User: The target is 5-formyltetrahydrofolate cyclo-ligase from Bacillaceae.

Target sequence: MVTKRDIRDEVSGKLESMSDEEWRGWSKEIAKHLISSSLWKRAEVLALTISRGKEVDTYFLIETAWKQGKKVVVPRTNFKNREMAFYELTSFDQLEDGPYNLKEPNLRRCSAIDPKKIELVIVPGLAFDKNGSRLGFGGGFYDRFLPQTKAQRIALAFPCQIVPLVPTEPHDCLIDHIINPDGFLS

Starting minibinder: MRLTPEEREAAIAAAKAAFSEFLYRPGPRHREALLARMQRFRRENPELWTDEHADLLRTLQRKIERHRRR

Predicted complex (target, then binder):
């Protein structure tokens, strides 16, 4: 039986082996599909992660949202209680180094936002299936956060992150839309 | 001990969540920092260290070793 751990090990390895050129090109194609969508055009308050490594690049998305006058909010995680809060980011200069080499909003410079105001959330994950099931990295942070908002839940995925079936558990949250380099999957 | 059963279970779960979250994020650059944090947690909190934490540590060590051989 294929377990969550088996999928995590396999997909993380494929992501690590992706070339920088593939990473850049596919991230650009994913961004084009998202930015041209009605979901993106209608949203005024967007939650995005600060990407790192071989995650789908979000820096261009953040810059584009700012140029279009949209509010960008980004997460800060409390690993002791497994909670996240989101803070408005108006410049990358407001980021500071956090635990595990994460970039996080500096609380002296950034204001928290009510989760109910978020209209569109980019939900990170390791793997997704066509039913909208999401396999996170194992911490459960977004599954605990997402019930606090009515935002549309969008996943950005490289081809290797789409799997035939993600094993699910109670409380696992579903994704509304998945975008890969070729466009919206569902 | 000073922890209630609920606080103990929460601390065990929080450590597992953080370790797994960073074990499976793509890219090798964070792995040595994660290793140091897992080893410190075990050393400082031996009563909170579970078989699940140990399994995550073994997985991390294998990933570090494979990367060094490249």

All structures and binding outcomes discussed here are computed predictions, not measurements.

In the first trial, how does isoleucine in place of Pro26 alter the way the binder recognises the target?

Model: Predicted recognition worsens sharply. Pro26, in a binder loop, rests against the target's Leu15, Lys54, Glu55 and Phe137. With isoleucine, the binder cannot be placed reliably, so no new contacts explain the drop. The starting design remains the reference, the best design so far.

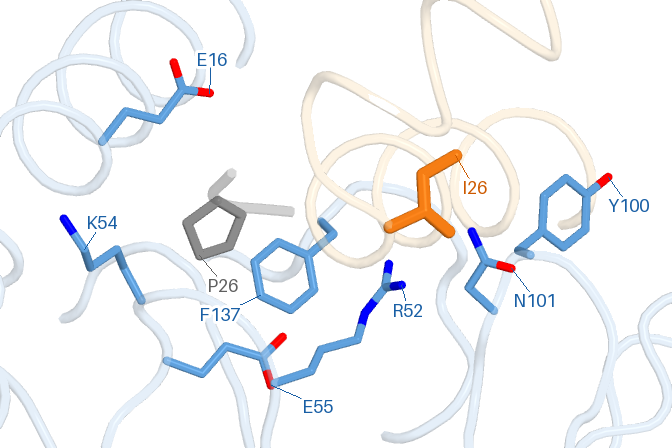
Isoleucine (orange) in place of Pro26 (gray), overlaid on the earlier design's pose, with target residues including Lys54, Glu55 and Phe137 in blue. In every panel, a dashed line is a polar contact in that particular model; only those that persist from model to model count as bonds in the text.

User: Is the variant with glutamate in place of Asp55 predicted to bind more strongly?

Model: No, it appears comparable. The binder's Asp55, in helix 3, forms a salt bridge with target Arg5, which the longer glutamate only grazes. Binder Arg37 meanwhile gains contact with target Pro99. The bridge seems dispensable, and the reference stands.

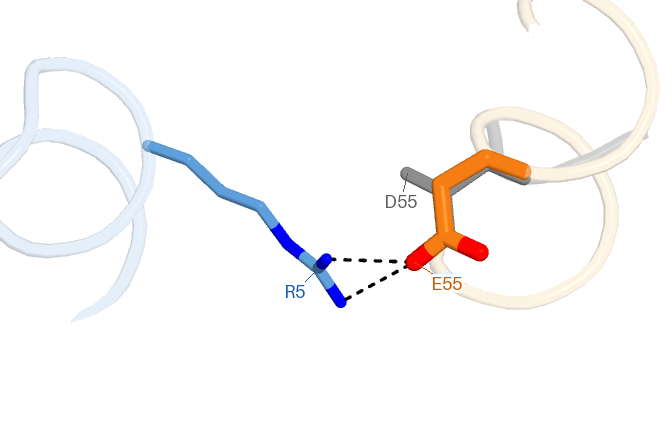
Glutamate in place of binder Asp55, with target Arg5.

User: Is the interaction likely to be reinforced by glutamate in place of Arg29?

Model: Yes, it is predicted to be reinforced. Arg29, in binder helix 2, only brushes target Asn101, whereas Glu29 makes a backbone hydrogen bond to it. Binder His30 also gains contact with target Arg52, and binder Arg37 with target Pro99. A negative charge may better suit the neighbourhood of Arg52. This variant becomes the reference.

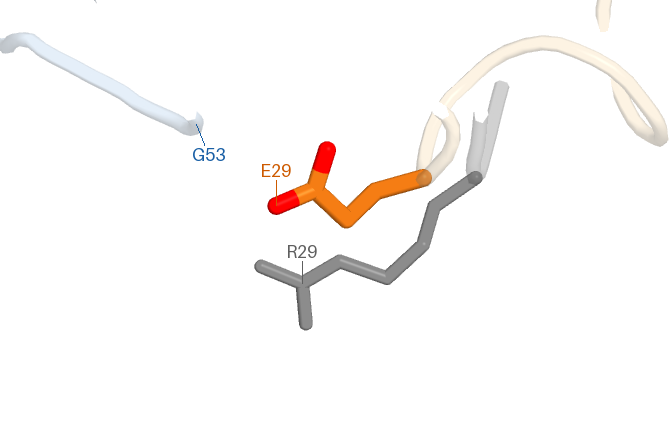
Glutamate in place of Arg29, with target Gly53.

User: Would valine in place of Ala33 strengthen the binder's grip?

Model: No, modelled binding stays roughly where it was. Ala33, in helix 2, skims the target's Tyr100 and Asn101. The bulkier valine settles against Tyr100 without evident benefit, so the reference keeps alanine.

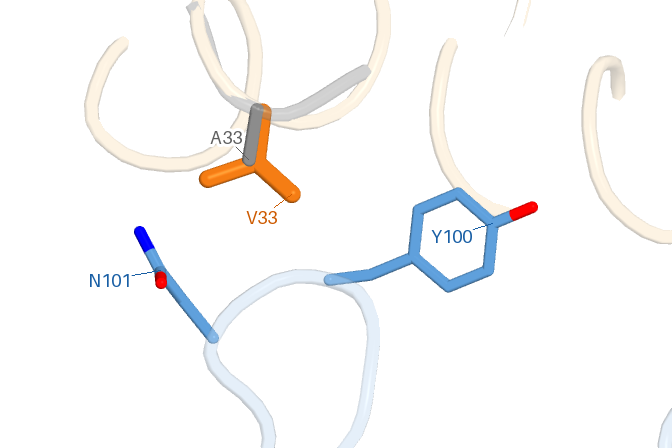
Valine in place of Ala33, with target Tyr100 and Asn101.

User: Classify the variant with asparagine in place of Glu21 and alanine in place of Arg25 as affinity-enhancing, affinity-reducing or neutral.

Model: It is predicted to be affinity-reducing. In binder helix 1, Glu21 lies against target Phe137 and Phe141 and hydrogen-bonds to the backbone of Gly139; asparagine retains only the Phe141 contact. Binder Arg25 forms a salt bridge with target Glu55 and leans on Phe137, while alanine scarcely reaches target Arg52 and Phe137. The bond from binder Glu29 to target Asn101 also disappears. Shorter, uncharged side chains probably sacrifice both packing and charge pairing, though neither edit can be blamed alone. Neither is kept.

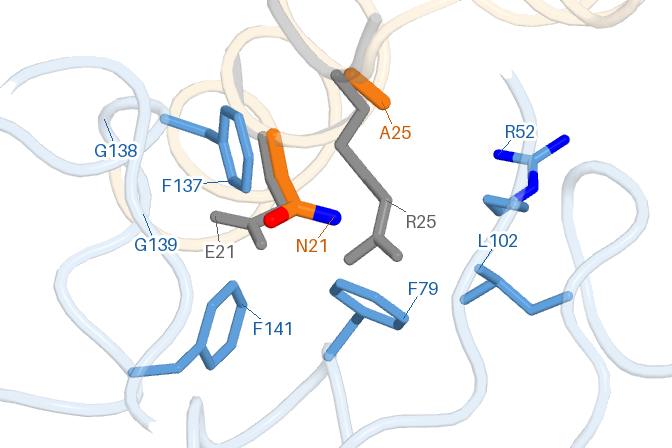
Asparagine in place of Glu21 and alanine in place of Arg25, with target Arg52, Phe137, Gly139 and Phe141.

User: How does glutamate in place of Ser20 alter recognition?

Model: Predicted recognition is essentially unchanged. Ser20, in helix 1, hydrogen-bonds to the backbone of target Phe137 and touches Gly138; glutamate keeps only the latter contact. Among other losses, binder Tyr24 gives up its bond to target Asp9, but a new backbone hydrogen bond from binder Gly27 to target Glu16 may compensate. Serine stays.

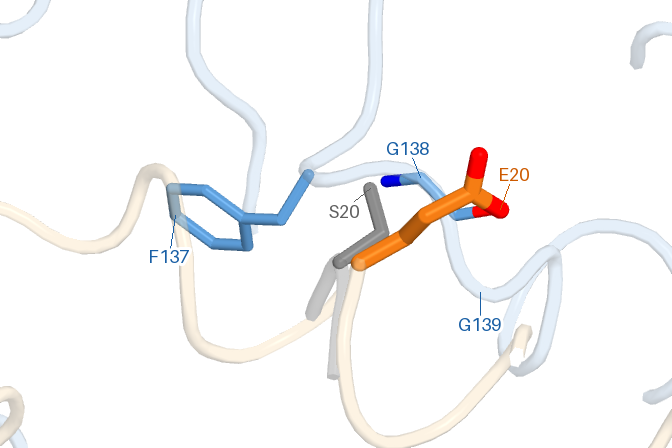
Glutamate in place of Ser20, with target Phe137, Gly138 and Gly139.

User: Is the variant with glutamine in place of Ala17 predicted to bind more strongly?

Model: No, it is expected to bind more weakly. Ala17, in helix 1, fits against target Arg82 and Gly139. Glutamine adds a hydrogen bond to Arg82 but leaves Gly139. Although binder Glu29 gains a salt bridge with target Arg52, the binder's Ala18, Tyr24 and Arg37 each lose some packing. The larger side chain may nudge the surrounding interface out of place. The reference is unchanged.

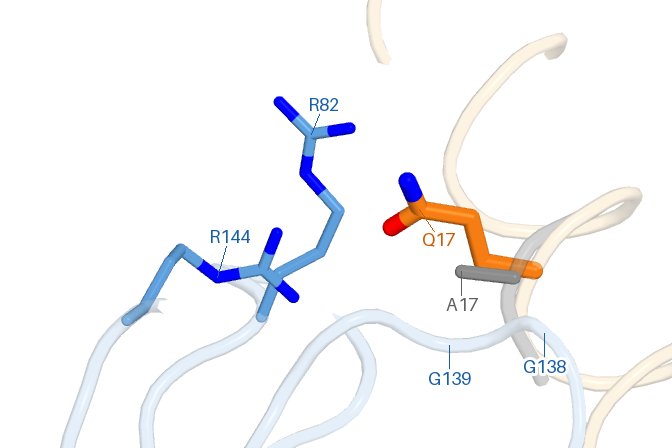
Glutamine in place of Ala17, with target Arg82, Gly138, Gly139 and Arg144.

User: Is the interaction likely to be reinforced by aspartate in place of Arg37 together with alanine in place of Arg62?

Model: Yes, the prediction is a reinforced interaction. Arg37, in binder helix 2, lies along target Pro99 and Tyr100; aspartate stays against Tyr100 and hydrogen-bonds to it. Arg62, in binder helix 3, sits near the equally positive target Arg5, so alanine, which makes no lasting contact, may relieve repulsion. Neighbouring contacts shift too: binder Phe22 reaches target Pro99, binder His30 moves from target Arg52 to Tyr100, and binder Glu29 loses its bond to target Asn101. The edits' contributions cannot be separated, and both join Glu29 in the new reference.

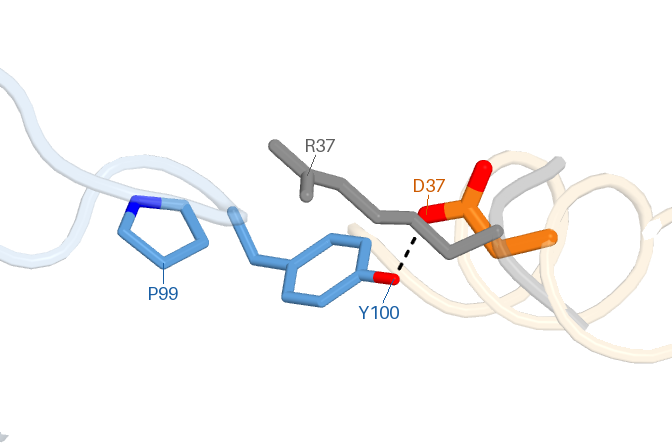
Aspartate in place of Arg37, with target Pro99 and Tyr100.

User: Would serine in place of Ala14, plus glutamate in place of Ser20, strengthen the grip?

Model: No, the pair weakens the modelled grip. In binder helix 1, position 14 trades packing against target Lys80 for a hydrogen bond to the backbone of Phe79. Position 20 again loses its bond to target Phe137, and binder Tyr24 and Pro26 part from that residue too. Glu20 alone is neutral, which casts suspicion on Ser14, but that result comes from an earlier reference. Both edits are dropped.

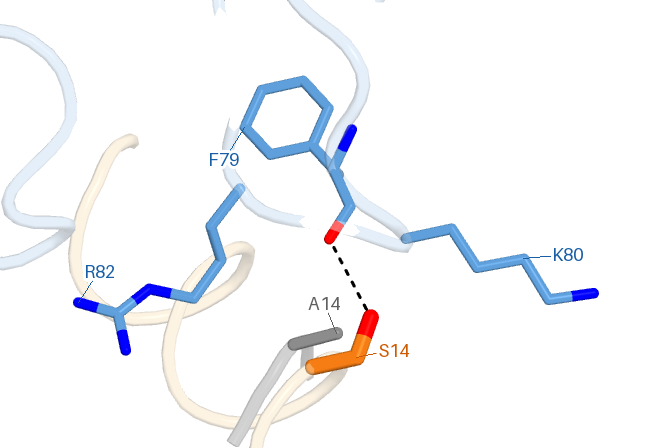
Serine in place of Ala14, with target Phe79, Lys80 and Arg82.

User: Is arginine in place of Tyr24 affinity-enhancing, affinity-reducing or neutral?

Model: Strongly affinity-reducing, by prediction. Tyr24, in helix 1, nestles against the target's Arg8, Leu126 and Phe137 and hydrogen-bonds to Asp9. Arginine loses the Leu126 and Asp9 contacts and brings positive charge close to Arg8, while binder Ser20 loses its bond to target Phe137. Repulsion and the missing aromatic ring are plausible causes. Tyrosine stays.

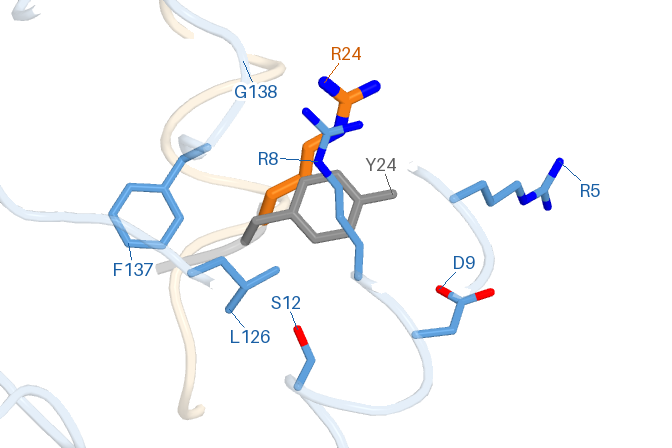
Arginine in place of Tyr24, with target Arg8, Asp9, Leu126 and Phe137.

User: How does isoleucine in place of Pro26 alter recognition in the current reference?

Model: Predicted recognition improves. Where proline meets the target's Leu15, Lys54, Glu55 and Phe137, isoleucine instead lays its hydrophobic side chain against target Tyr100. Binder Arg25 gains hydrogen bonds involving the backbone with target Ile50 and Arg52, and its charge no longer crowds Arg52. Binder Glu21 also closes in on target Gly139.

The same edit fares very badly in the starting design, so its effect depends on some or all of Glu29, Asp37 and Ala62, which perhaps help the loop settle differently. Ile26 enters the reference.

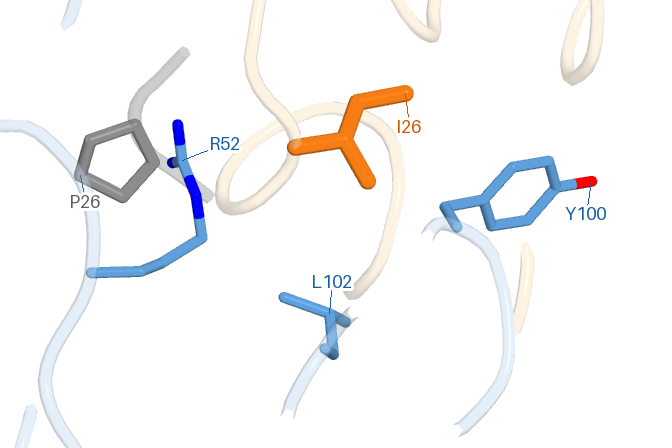
Isoleucine in place of Pro26, with the old binder overlaid on the new pose beside target Arg52, Tyr100 and Leu102.

User: Is the variant with lysine in place of Arg31 predicted to bind more strongly?

Model: No, it is predicted to bind far more weakly. Arg31, in helix 2, forms a salt bridge with target Glu16, and the lysine variant has no dependable bound arrangement. Positive charge alone seems insufficient; arginine's reach and flat guanidinium group may matter. The reference keeps arginine.

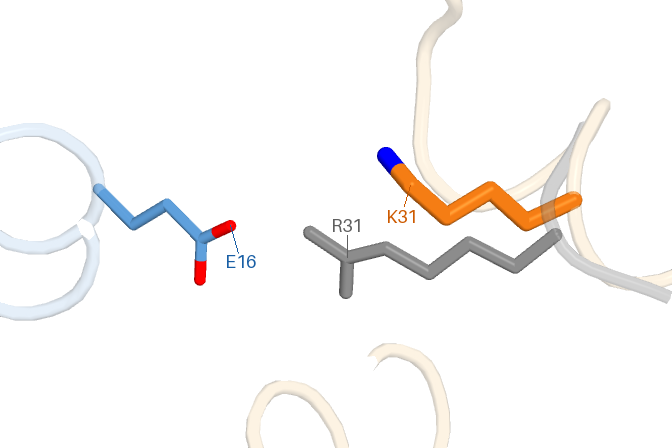
Lysine in place of Arg31, with target Glu16.

User: Is the interaction likely to be reinforced by aspartate in place of Glu21 and histidine in place of Arg31?

Model: No, it is expected to be severely undermined. Binder Glu21 fits among target Phe79, Phe137 and Phe141 while bonding to the backbone of Gly139, and binder Arg31 pairs with target Glu16. The shorter replacements may fall short of these partners, but the variant's placement is uncertain and neither edit is tested alone. Neither is carried forward.

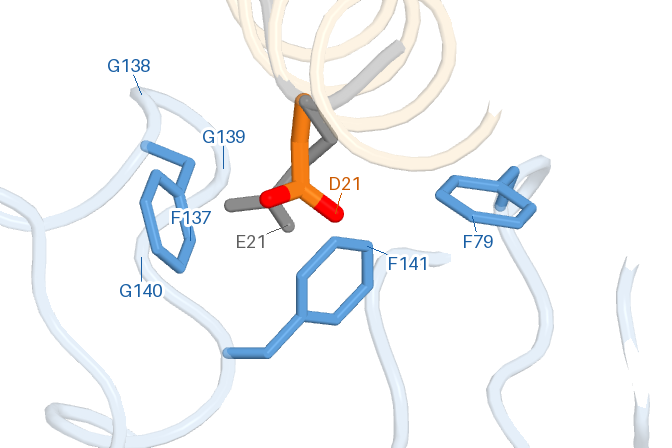
Aspartate in place of Glu21, with target Phe79, Phe137, Gly139 and Phe141.

User: Would arginine in place of His30 and phenylalanine in place of Asp37 strengthen the grip?

Model: No, they greatly weaken the computed grip. From binder helix 2, His30 touches target Tyr100 and Asn101 and bonds to the backbone of Tyr100, while binder Asp37 also hydrogen-bonds to that tyrosine. Larger side chains might disrupt this arrangement, but without a trustworthy complex or separate trials, the cause stays open. The reference stands.

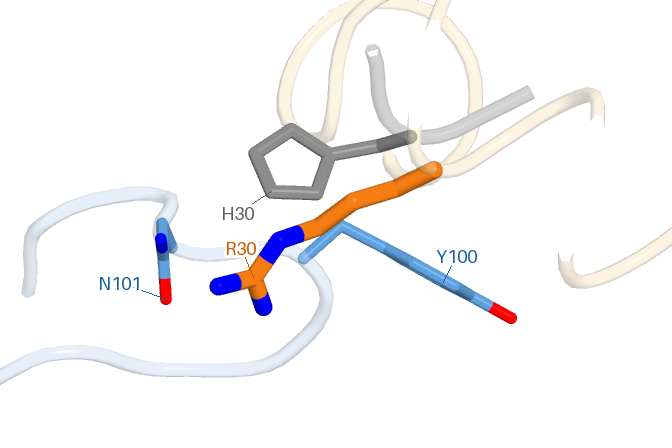
Arginine in place of His30, overlaid on the earlier design's pose, with target Tyr100 and Asn101.

User: Classify tryptophan in place of Arg31 as affinity-enhancing, affinity-reducing or neutral.

Model: It is predicted to be strongly affinity-reducing. Tryptophan is bulky and uncharged, so it cannot reproduce arginine's salt bridge with target Glu16. That is a plausible cause, although no reliable binding mode emerges to confirm it. The edit is not kept.

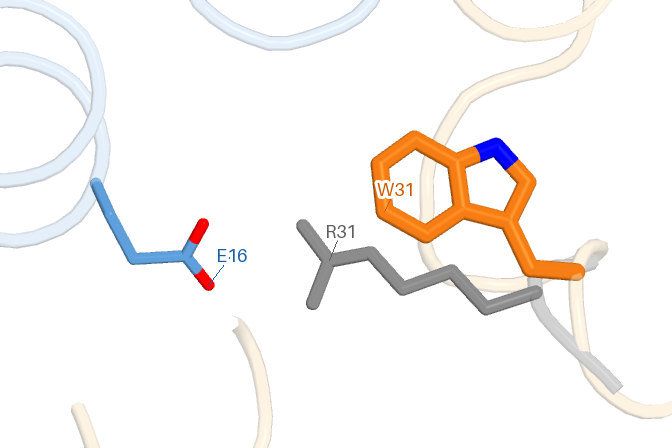
Tryptophan in place of Arg31, with target Glu16.

User: Which design ranks best overall?

Model: The one with glutamate in place of Arg29, aspartate in place of Arg37, alanine in place of Arg62 and isoleucine in place of Pro26. It ranks far above the start, with a confidently predicted interface.

Its sequence: MRLTPEEREAAIAAAKAAFSEFLYRIGPEHREALLADMQRFRRENPELWTDEHADLLRTLQAKIERHRRR

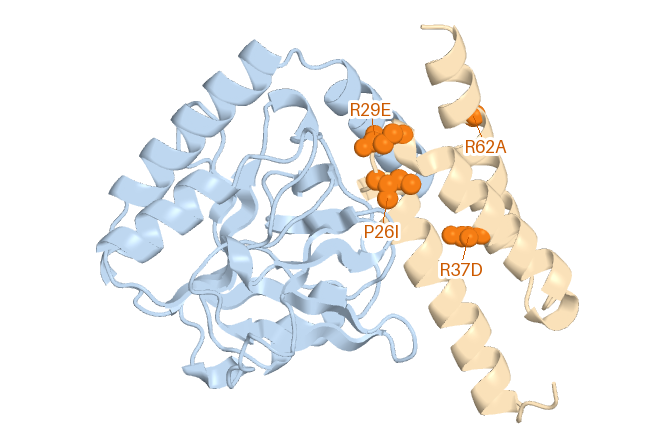
The whole final complex, with the target pale blue, the binder pale orange and the side chains that differ from the start as orange spheres.

User: What does this target want from a binder?

Model: In binder helix 1, the predictions favor a close fit to the target's aromatic residues and glycine-rich loop. That means small alanine at 17 and possibly 14, aromatic Phe22 against target Phe79 and Tyr100, and Tyr24 offering a ring to target Phe137 and a hydrogen bond to Asp9. The long, charged Glu21 and Arg25 also appear useful, though they are changed only in combined edits.

Beyond that helix, they favor surrounding target Tyr100 with the binder's hydrophobic Ile26 and Leu34 and hydrogen-bonding His30 and Asp37. The benefit of Ile26 appears only in the design already carrying Glu29, Asp37 and Ala62. At binder position 31, facing target Glu16, arginine outranks every replacement tried.

They argue against a large side chain at 17, positive charge beside target Arg8 and possibly Arg5, and adding a hydrogen bond at the expense of the surrounding packing.